User: The target is DNA-3-methyladenine glycosylase II from Deinococcus.

Target sequence: MPILTTHRLRPVPPFDFAQTLRFLGVFTPMDGEQTLGPRSLTKAVRIHGQTVGLGLHSAGSVEAPELTCDLFSDHALTPRIEEAALNRVRFFLSLDEDLEPFYALARQDAPFQKVLRQLYGYHQVKFLTPFENACWAVLTQRTPGSVAREMKRRLVEVYGGSVQTPDGALRAFPEPADLVRASAAELAGLLHNSRKGDALAAAAQAFGQVNEAWLRQEPYDEVKAWLCRIRGIGPWSATFVLLRGLGRMDNLPLDDPGNVLTREMMSAATKMYGPLSVQALRERACHYGVWQGYWGHYLRATG

Starting minibinder: EDRREIFFELLRELEEKFAEYLKTNGMDGFDDDNPEDRERFEKAFDEYMKELDEIEEQFDFDDDDDFYDFRF

The two are predicted to dock like this:
Amino acid sequence: MPILTTHRLRPVPPFDFAQTLRFLGVFTPMDGEQTLGPRSLTKAVRIHGQTVGLGLHSAGSVEAPELTCDLFSDHALTPRIEEAALNRVRFFLSLDEDLEPFYALARQDAPFQKVLRQLYGYHQVKFLTPFENACWAVLTQRTPGSVAREMKRRLVEVYGGSVQTPDGALRAFPEPADLVRASAAELAGLLHNSRKGDALAAAAQAFGQVNEAWLRQEPYDEVKAWLCRIRGIGPWSATFVLLRGLGRMDNLPLDDPGNVLTREMMSAATKMYGPLSVQALRERACHYGVWQGYWGHYLRATG
Amino acid sequence: EDRREIFFELLRELEEKFAEYLKTNGMDGFDDDNPEDRERFEKAFDEYMKELDEIEEQFDFDDDDDFYDFRF
Repeated sequence: MPILTTHRLRPVPPFDFAQTLRFLGVFTPMDGEQTLGPRSLTKAVRIHGQTVGLGLHSAGSVEAPELTCDLFSDHALTPRIEEAALNRVRFFLSLDEDLEPFYALARQDAPFQKVLRQLYGYHQVKFLTPFENACWAVLTQRTPGSVAREMKRRLVEVYGGSVQTPDGALRAFPEPADLVRASAAELAGLLHNSRKGDALAAAAQAFGQVNEAWLRQEPYDEVKAWLCRIRGIGPWSATFVLLRGLGRMDNLPLDDPGNVLTREMMSAATKMYGPLSVQALRERACHYGVWQGYWGHYLRATG
Repeated sequence: EDRREIFFELLRELEEKFAEYLKTNGMDGFDDDNPEDRERFEKAFDEYMKELDEIEEQFDFDDDDDFYDFRF
């Protein structure tokens, strides 16, 4: 498969692509949907009904970062599709995020210094789209990770797209428009589960009728409420999509000791700070202000 | 509320049954590139999801309560 175009991207320093690849290597929602090399990543994405392959290679250093992005498609790429694909990469890998304010807060947290040194230059890896994150949240409800991955694999095979890359064929997760063509009953049949079929159909309808820019820019509580109106999306799933699909890292809800986020944060924080109460955990999160999501993400990424 | 506890216990039992099935069939280290492992895993998957669907039909946790973190 020939490369159709090659572009250069300049992340905000510091940016360490090796940290990005390390995270992706253990990020199970993407298993089987990417090719990772020592200094490269290949993925596929659906862009306005067209499947585009993304080949990323490190070309710079941590303090002067640069990535090359090769775009592949079985069809001609318009400038609009090219720009959308590049913007997807900028979003998914958080290339434009300036982490220096987070690092300034982190330097005041003496026990956290080990994590800061270990993950220096790590910009959060998001889900490729908030729709994919919402679907993954649905798939993981009441199921083990391996079962959720099989459901995702089936959705990708039946409703996704494919593209030839130098590393072989890659498949892309469907867009809302791809999935909305399936009835809830067809989805339930594919997955042998009526609740997940209904929820995926509802997610496809909702995300097919919303502007992603509005999800990224609207007040946090309004977007959370919108997400919660989708059948199958509750407060935890909505929080997950806000953090990892939309990059809304300014709120880390640690108010319920029974939920998975609080339990995982307590586990990670205990390893770093020693035994602590949930109240002490919240106080540590408050130190990070609008960077508390990044603080939590860094702690979980090393745990 | 007692029904939530029963529901979670049934899910726990189902997950244990699934894990034991994979172990008994030599698939606890699943190899996606092995066609026999792939086929056996797909059968275990289908059975797990059918049983989950049956459990969910017995319990009406509809509409507004769509996530239970206690299992993950």

Advisor: All structures and outcomes here are model-based predictions, untested by experiment.

User: The binder's Phe18, in its first helix, rests against target Val147. Is binding lower or higher with glutamate in place of Phe18?

Advisor: Lower, by prediction. Glu18 finds no lasting contact, probably because a charged side chain is a poor substitute for a ring beside nonpolar valine. The starting design remains the parent sequence, replaced only when a design improves on it.

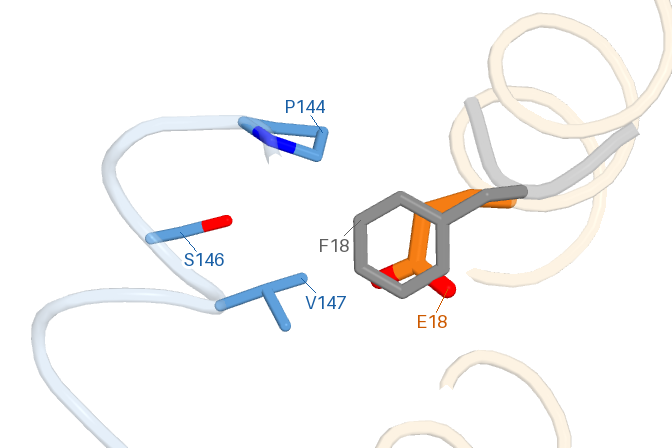
Glutamate in place of Phe18, with the old side chain gray, the new one orange, and target Pro144, Ser146 and Val147 blue. Each close-up shows one of several predicted models, with close polar atoms joined by dashes; only those that persist from model to model count as bonds in the text.

User: Verdict on threonine in place of Leu52, a second-helix residue that grazes target Arg142, Thr143 and Asn193?

Advisor: Detrimental in the model. Thr52 has no stable partner, the binder shifts, and its Leu11, Phe18 and Phe41 each lose a contact. Leucine may help seat the helices despite touching little of the target.

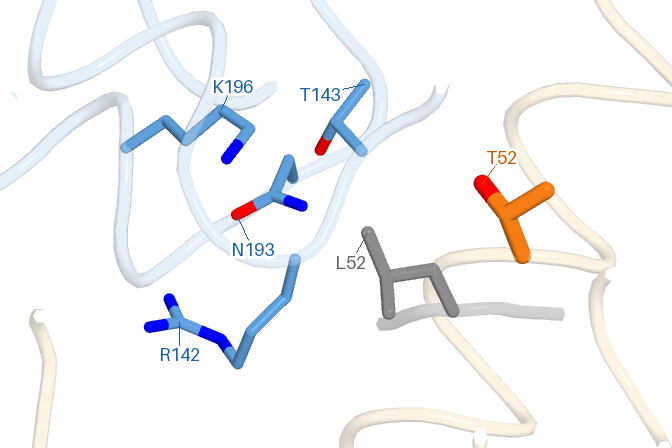
Threonine in place of Leu52, near target Arg142, Thr143 and Asn193.

User: Take tyrosine in place of Arg38, glutamine in place of Asp63 and histidine in place of Asp66. Second-helix Arg38 forms a salt bridge with target Glu150; in the binder's loop-like tail, Asp63 has no regular partner and Asp66 brushes target Gln141 and Arg142. Is this a downgrade?

Advisor: Yes, a large predicted downgrade. The binder cannot be placed reliably, so there are no new contacts to interpret. Losing the salt bridge or the tail's negative charge could matter, but no mutation can be singled out.

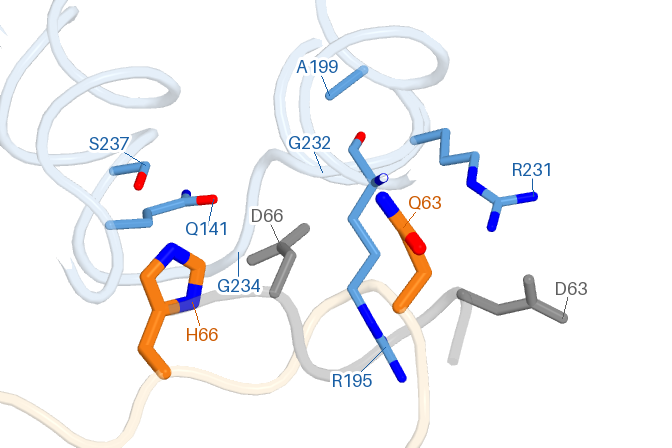
Histidine in place of Asp66 and glutamine in place of Asp63, laid onto the earlier pose near target Gln141, Arg195 and Gly232.

User: Second-helix Asp53 touches target Asn193 and hydrogen-bonds to the backbone of Ser194. Does glutamate in place of Asp53 bind more tightly?

Advisor: No, it is predicted to bind about as tightly. Glu53 keeps both interactions and adds a hydrogen bond to Ser194, while binder Lys50 and Tyr68 lose contacts. The gains and losses may cancel.

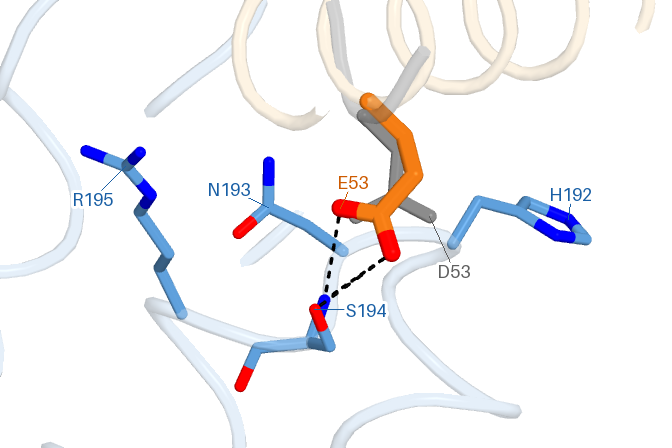
Glutamate in place of Asp53, near target Asn193 and Ser194.

User: The tail's Phe61 hydrogen-bonds through its backbone to target Arg195. Does tyrosine in place of Phe61 reduce the binder's hold?

Advisor: No, the modelled hold is essentially unaffected. Tyr61 keeps that bond and also touches target Arg142. A backbone interaction plausibly tolerates either ring.

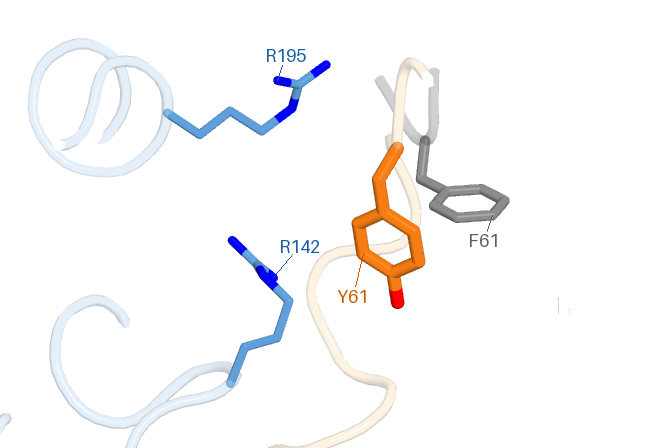
Tyrosine in place of Phe61, near target Arg142 and Arg195.

User: Second-helix Met49 lies among target Val147, Met151, His192, Asn193 and Lys196. In the tail, Asp60 skims target Arg195 and Arg71 has no steady partner. Is binding lower or higher with isoleucine in place of Met49, tryptophan in place of Asp60 and aspartate in place of Arg71?

Advisor: Predicted binding is lower. The binder shifts, Ile49 retains only His192, Trp60 makes no lasting contact, and Asp71 reaches target Phe27, Thr28 and Pro29. Branched isoleucine may lack methionine's flexible reach, though its effect is not isolated.

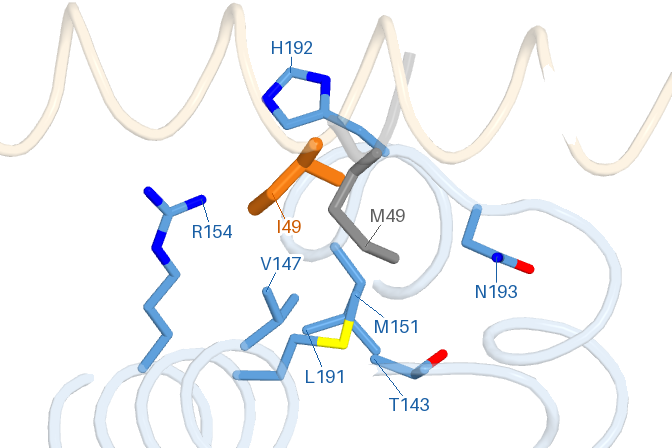
Isoleucine in place of Met49, near target Val147, Met151 and His192.

User: Verdict on serine in place of Lys50, which leans on target His192 from the second helix?

Advisor: Neutral, by prediction. Ser50 only grazes His192, suggesting that the lysine contact contributes little.

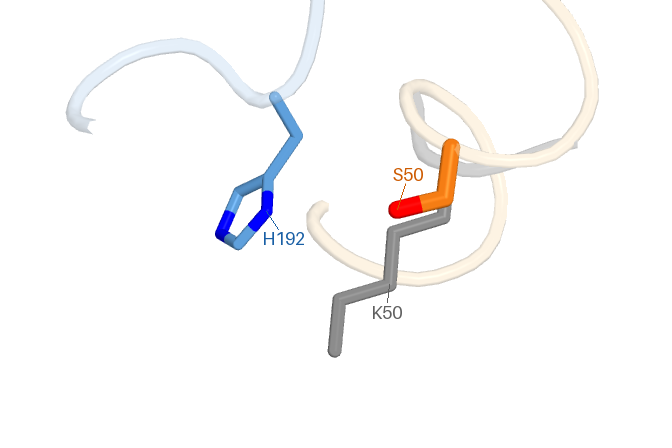
Serine in place of Lys50, near target His192.

User: Consider proline in place of Phe45, glutamine in place of Tyr68 and tyrosine in place of Asp69. Second-helix Phe45 covers target Val147, Glu150, Met151 and Arg154, while the tail's Tyr68 and Asp69 touch target Arg142 and Val260, respectively. Is this a downgrade?

Advisor: Yes, a predicted downgrade. In a shifted pose, Pro45 keeps only Glu150. Gln68 hydrogen-bonds to target Thr140 and Ser237, and Tyr69 lies along target Arg142 to Pro144. Proline removes a broad ring and tends to disrupt helices, making it a plausible but unproven cause.

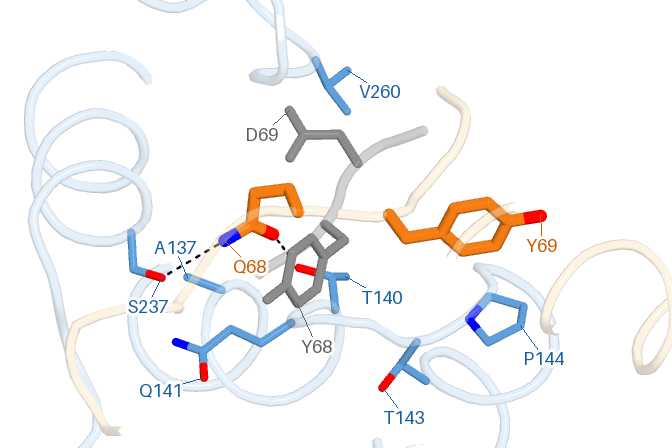
Tyrosine in place of Asp69 and glutamine in place of Tyr68, with the old binder overlaid, near target Thr140, Pro144 and Ser237.

User: Does glycine in place of Arg71, the unpartnered tail residue, bind more tightly than the parent sequence?

Advisor: No, about as tightly in the model. Gly71 also makes no lasting contact, so the side chain appears dispensable here.

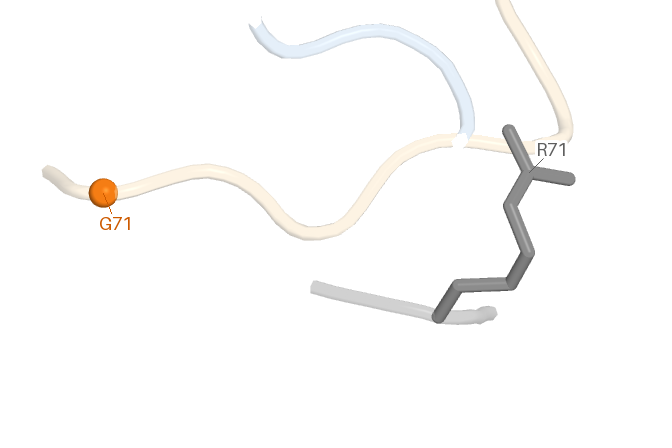
Glycine in place of Arg71, with the old binder overlaid and no target residue close enough to draw.

User: Does leucine in place of Phe18, the ring against target Val147, reduce the hold?

Advisor: Yes, the predicted hold is reduced. Leu18 loses that contact, and binder Phe45 slips off target Met151 and Arg154. Since glutamate and leucine both fall short, the ring's size or shape probably matters beyond being nonpolar.

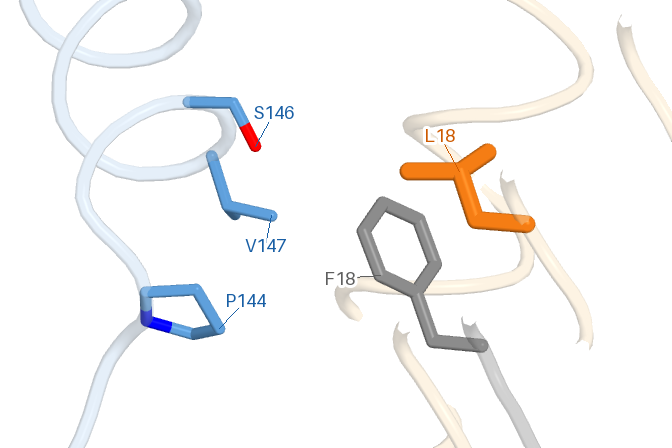
Leucine in place of Phe18, near target Pro144, Ser146 and Val147.

User: First-helix Phe7 touches target Arg142. Second-helix Glu56 forms a salt bridge with that arginine and hydrogen-bonds to target Asn193, and the backbones of binder Glu56 and Phe59 bond to target Arg195. Is binding lower or higher with tryptophan in place of Phe7, lysine in place of Glu56 and methionine in place of Phe59?

Advisor: Far lower, by prediction, and no trustworthy arrangement emerges. Lys56 would put positive charge beside two target arginines, so repulsion is a reasonable guess, though the other mutations may contribute.

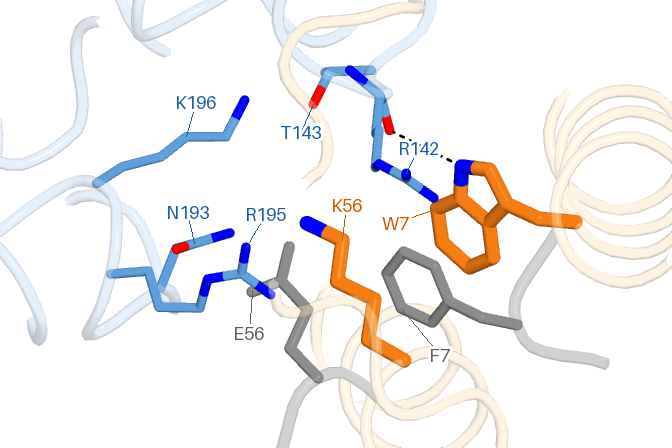
Lysine in place of Glu56 and tryptophan in place of Phe7, with target Arg142, Asn193 and Arg195.

User: Verdict on phenylalanine in place of both Met49 and Leu52, with methionine in place of Arg71? Met49 reaches between target Val147 and Lys196, Leu52 only skims the target, and Arg71 is unpartnered.

Advisor: Detrimental in the model. Phe49 gains target Glu150, Arg154 and Leu191 but loses Asn193 and Lys196. Phe52 meets target Thr143 and Pro144, and Met71 brushes target Arg244 and Arg300. The binder moves and its Arg38 loses the bridge to target Glu150, suggesting that the added bulk displaces useful interactions.

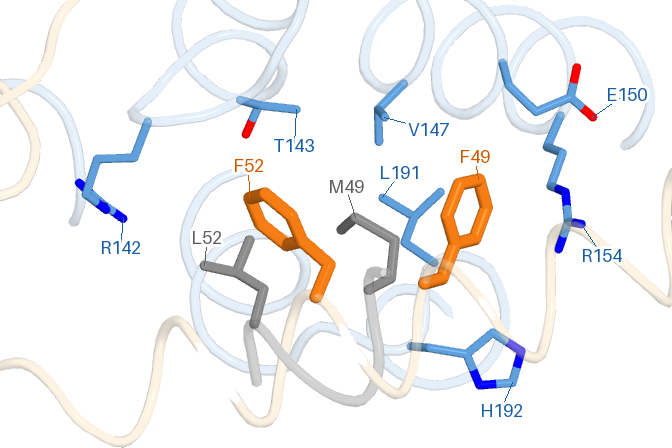
Phenylalanine in place of Met49 and Leu52, near target Thr143, Val147, Arg154 and His192.

User: The tail's Phe70 has no steady target contact. Is lysine in place of Phe70 a downgrade?

Advisor: No, a predicted upgrade, and this becomes the parent sequence. Lys70 has no steady contact in this design either, so the contacts do not explain the gain.

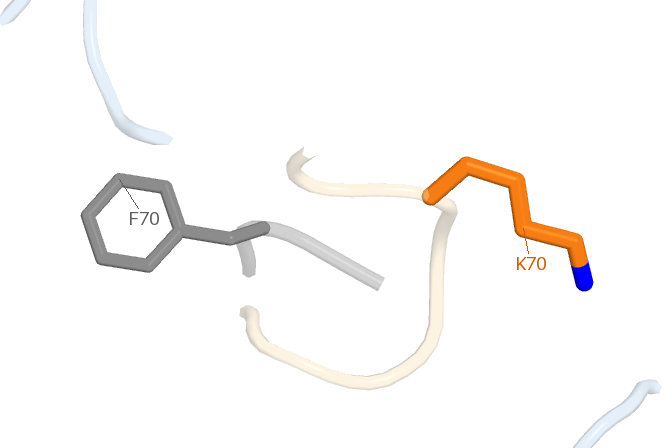
Lysine in place of Phe70, with the old binder overlaid and no target residue close enough to draw.

User: Does asparagine in place of Asp53, which contacts target Asn193 and Ser194, bind more tightly than this new parent sequence?

Advisor: No, computed binding is about the same. Asn53 hydrogen-bonds to target Asn193 and the backbone of His192, while binder Asp46 loses its salt bridge to target Arg154. Hydrogen bonding may matter more than charge at position 53.

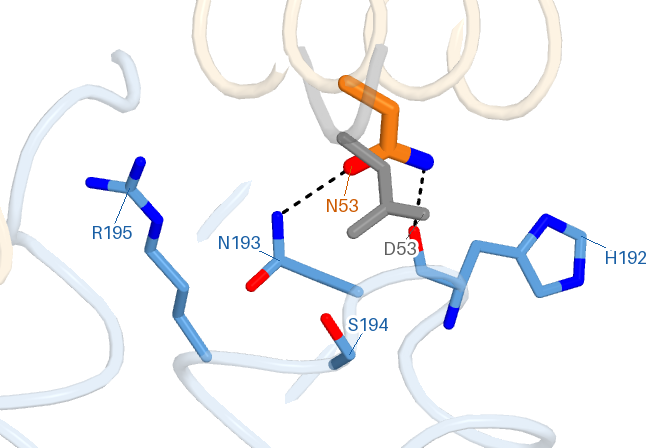
Asparagine in place of Asp53, near target His192, Asn193 and Ser194.

User: Take arginine in place of Glu15, phenylalanine in place of Leu52 and leucine in place of Asp53. First-helix Glu15 touches target Pro144, Leu52 makes only glancing contacts, and Asp53 bonds to target Ser194. Is the hold reduced?

Advisor: Yes, the predicted hold is greatly reduced. Arg15 loses contact, Phe52 meets target Thr143 and Pro144, and Leu53 touches target Asn193 but loses the hydrogen bond. As in the other Phe52 design, binder Leu11 leaves target Arg142. Crowding and the lost bond may both contribute.

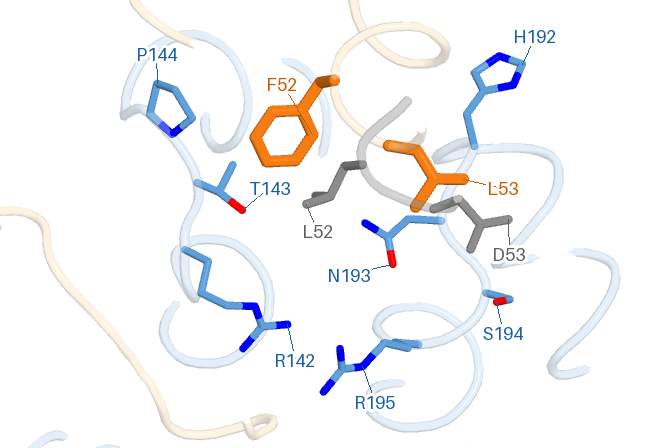
Leucine in place of Asp53 and phenylalanine in place of Leu52, near target Thr143, Pro144 and Asn193.

User: The tail's Asp69 now grazes target Val260 and Arg263. Is binding lower or higher with glutamate in place of Asp69?

Advisor: Neither; it is predicted to be essentially the same. Glu69 touches target Glu264, and a contact between two acids probably offers little.

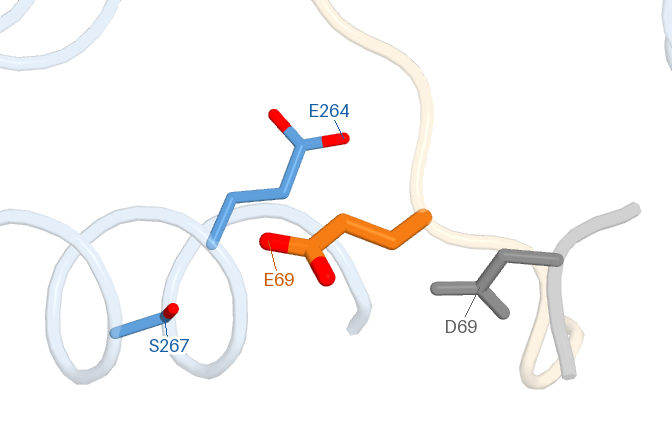
Glutamate in place of Asp69, with the old binder overlaid, near target Glu264 and Ser267.

User: Verdict on tyrosine in place of both Phe30 and Phe41, with leucine in place of Asp65? Loop residue Phe30 is unpartnered, second-helix Phe41 touches target Ser146 and Glu150, and the tail's Asp65 touches target Trp236.

Advisor: Beneficial by prediction, and all three are carried forward. Tyr41 keeps Glu150, Tyr30 grazes it, and Leu65 brushes target Arg142. Binder Asp63 gains a salt bridge to target Arg195 and a backbone hydrogen bond to Arg142, while binder Asp66 meets target Gln141. A better-seated tail may explain the gain, but no single mutation can take the credit.

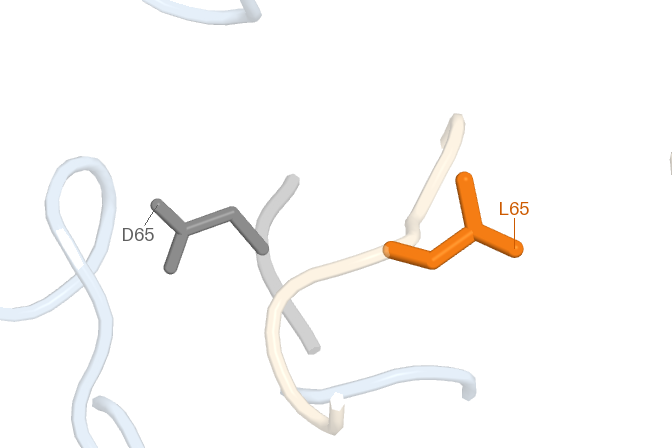
Leucine in place of Asp65, with the old binder overlaid and no target residue close enough to draw.

User: Which design is best overall?

Advisor: The one carrying Tyr30, Tyr41, Leu65 and Lys70, predicted to be far better than the start: EDRREIFFELLRELEEKFAEYLKTNGMDGYDDDNPEDRERYEKAFDEYMKELDEIEEQFDFDDDLDFYDKRF

Its interface is modelled with confidence, and its Lys70 now contacts target Thr140, Trp236 and Val260.

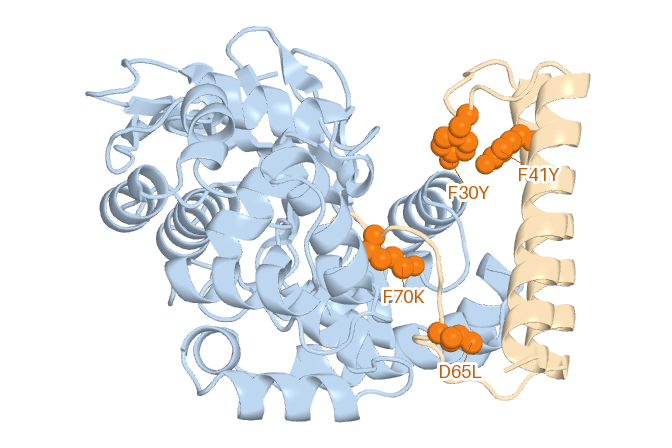
The whole final complex, with the target pale blue, the binder pale orange and the changed side chains as orange spheres.

User: What does this target want from a binder?

Advisor: The predictions favor a helix presenting aromatic Phe45 and Tyr48 and flexible Met49 to the patch around target Val147 and Met151. Complementary charges flank them: binder Arg38, Asp46 and Glu56 pair with target Glu150, Arg154 and Arg142, respectively. Nonpolar binder Phe7 and Leu11 also rest on Arg142. The favored tail is acidic, with Asp63 meeting target Arg195 and Asp64 bonding to target Gln141 and Ser237. Much of this rests on contacts or combined mutations.

Single mutations in the binder favor phenylalanine at 18, leucine over threonine at 52 and lysine over phenylalanine at 70. Position 53 accepts several hydrogen-bonding side chains, and 50, 61, 69 and 71 tolerate the single changes tried. With less certainty, the combined mutations argue against proline at 45, branching or rings at 49, extra bulk at 52, a nonpolar residue at 53 and positive charge at 56.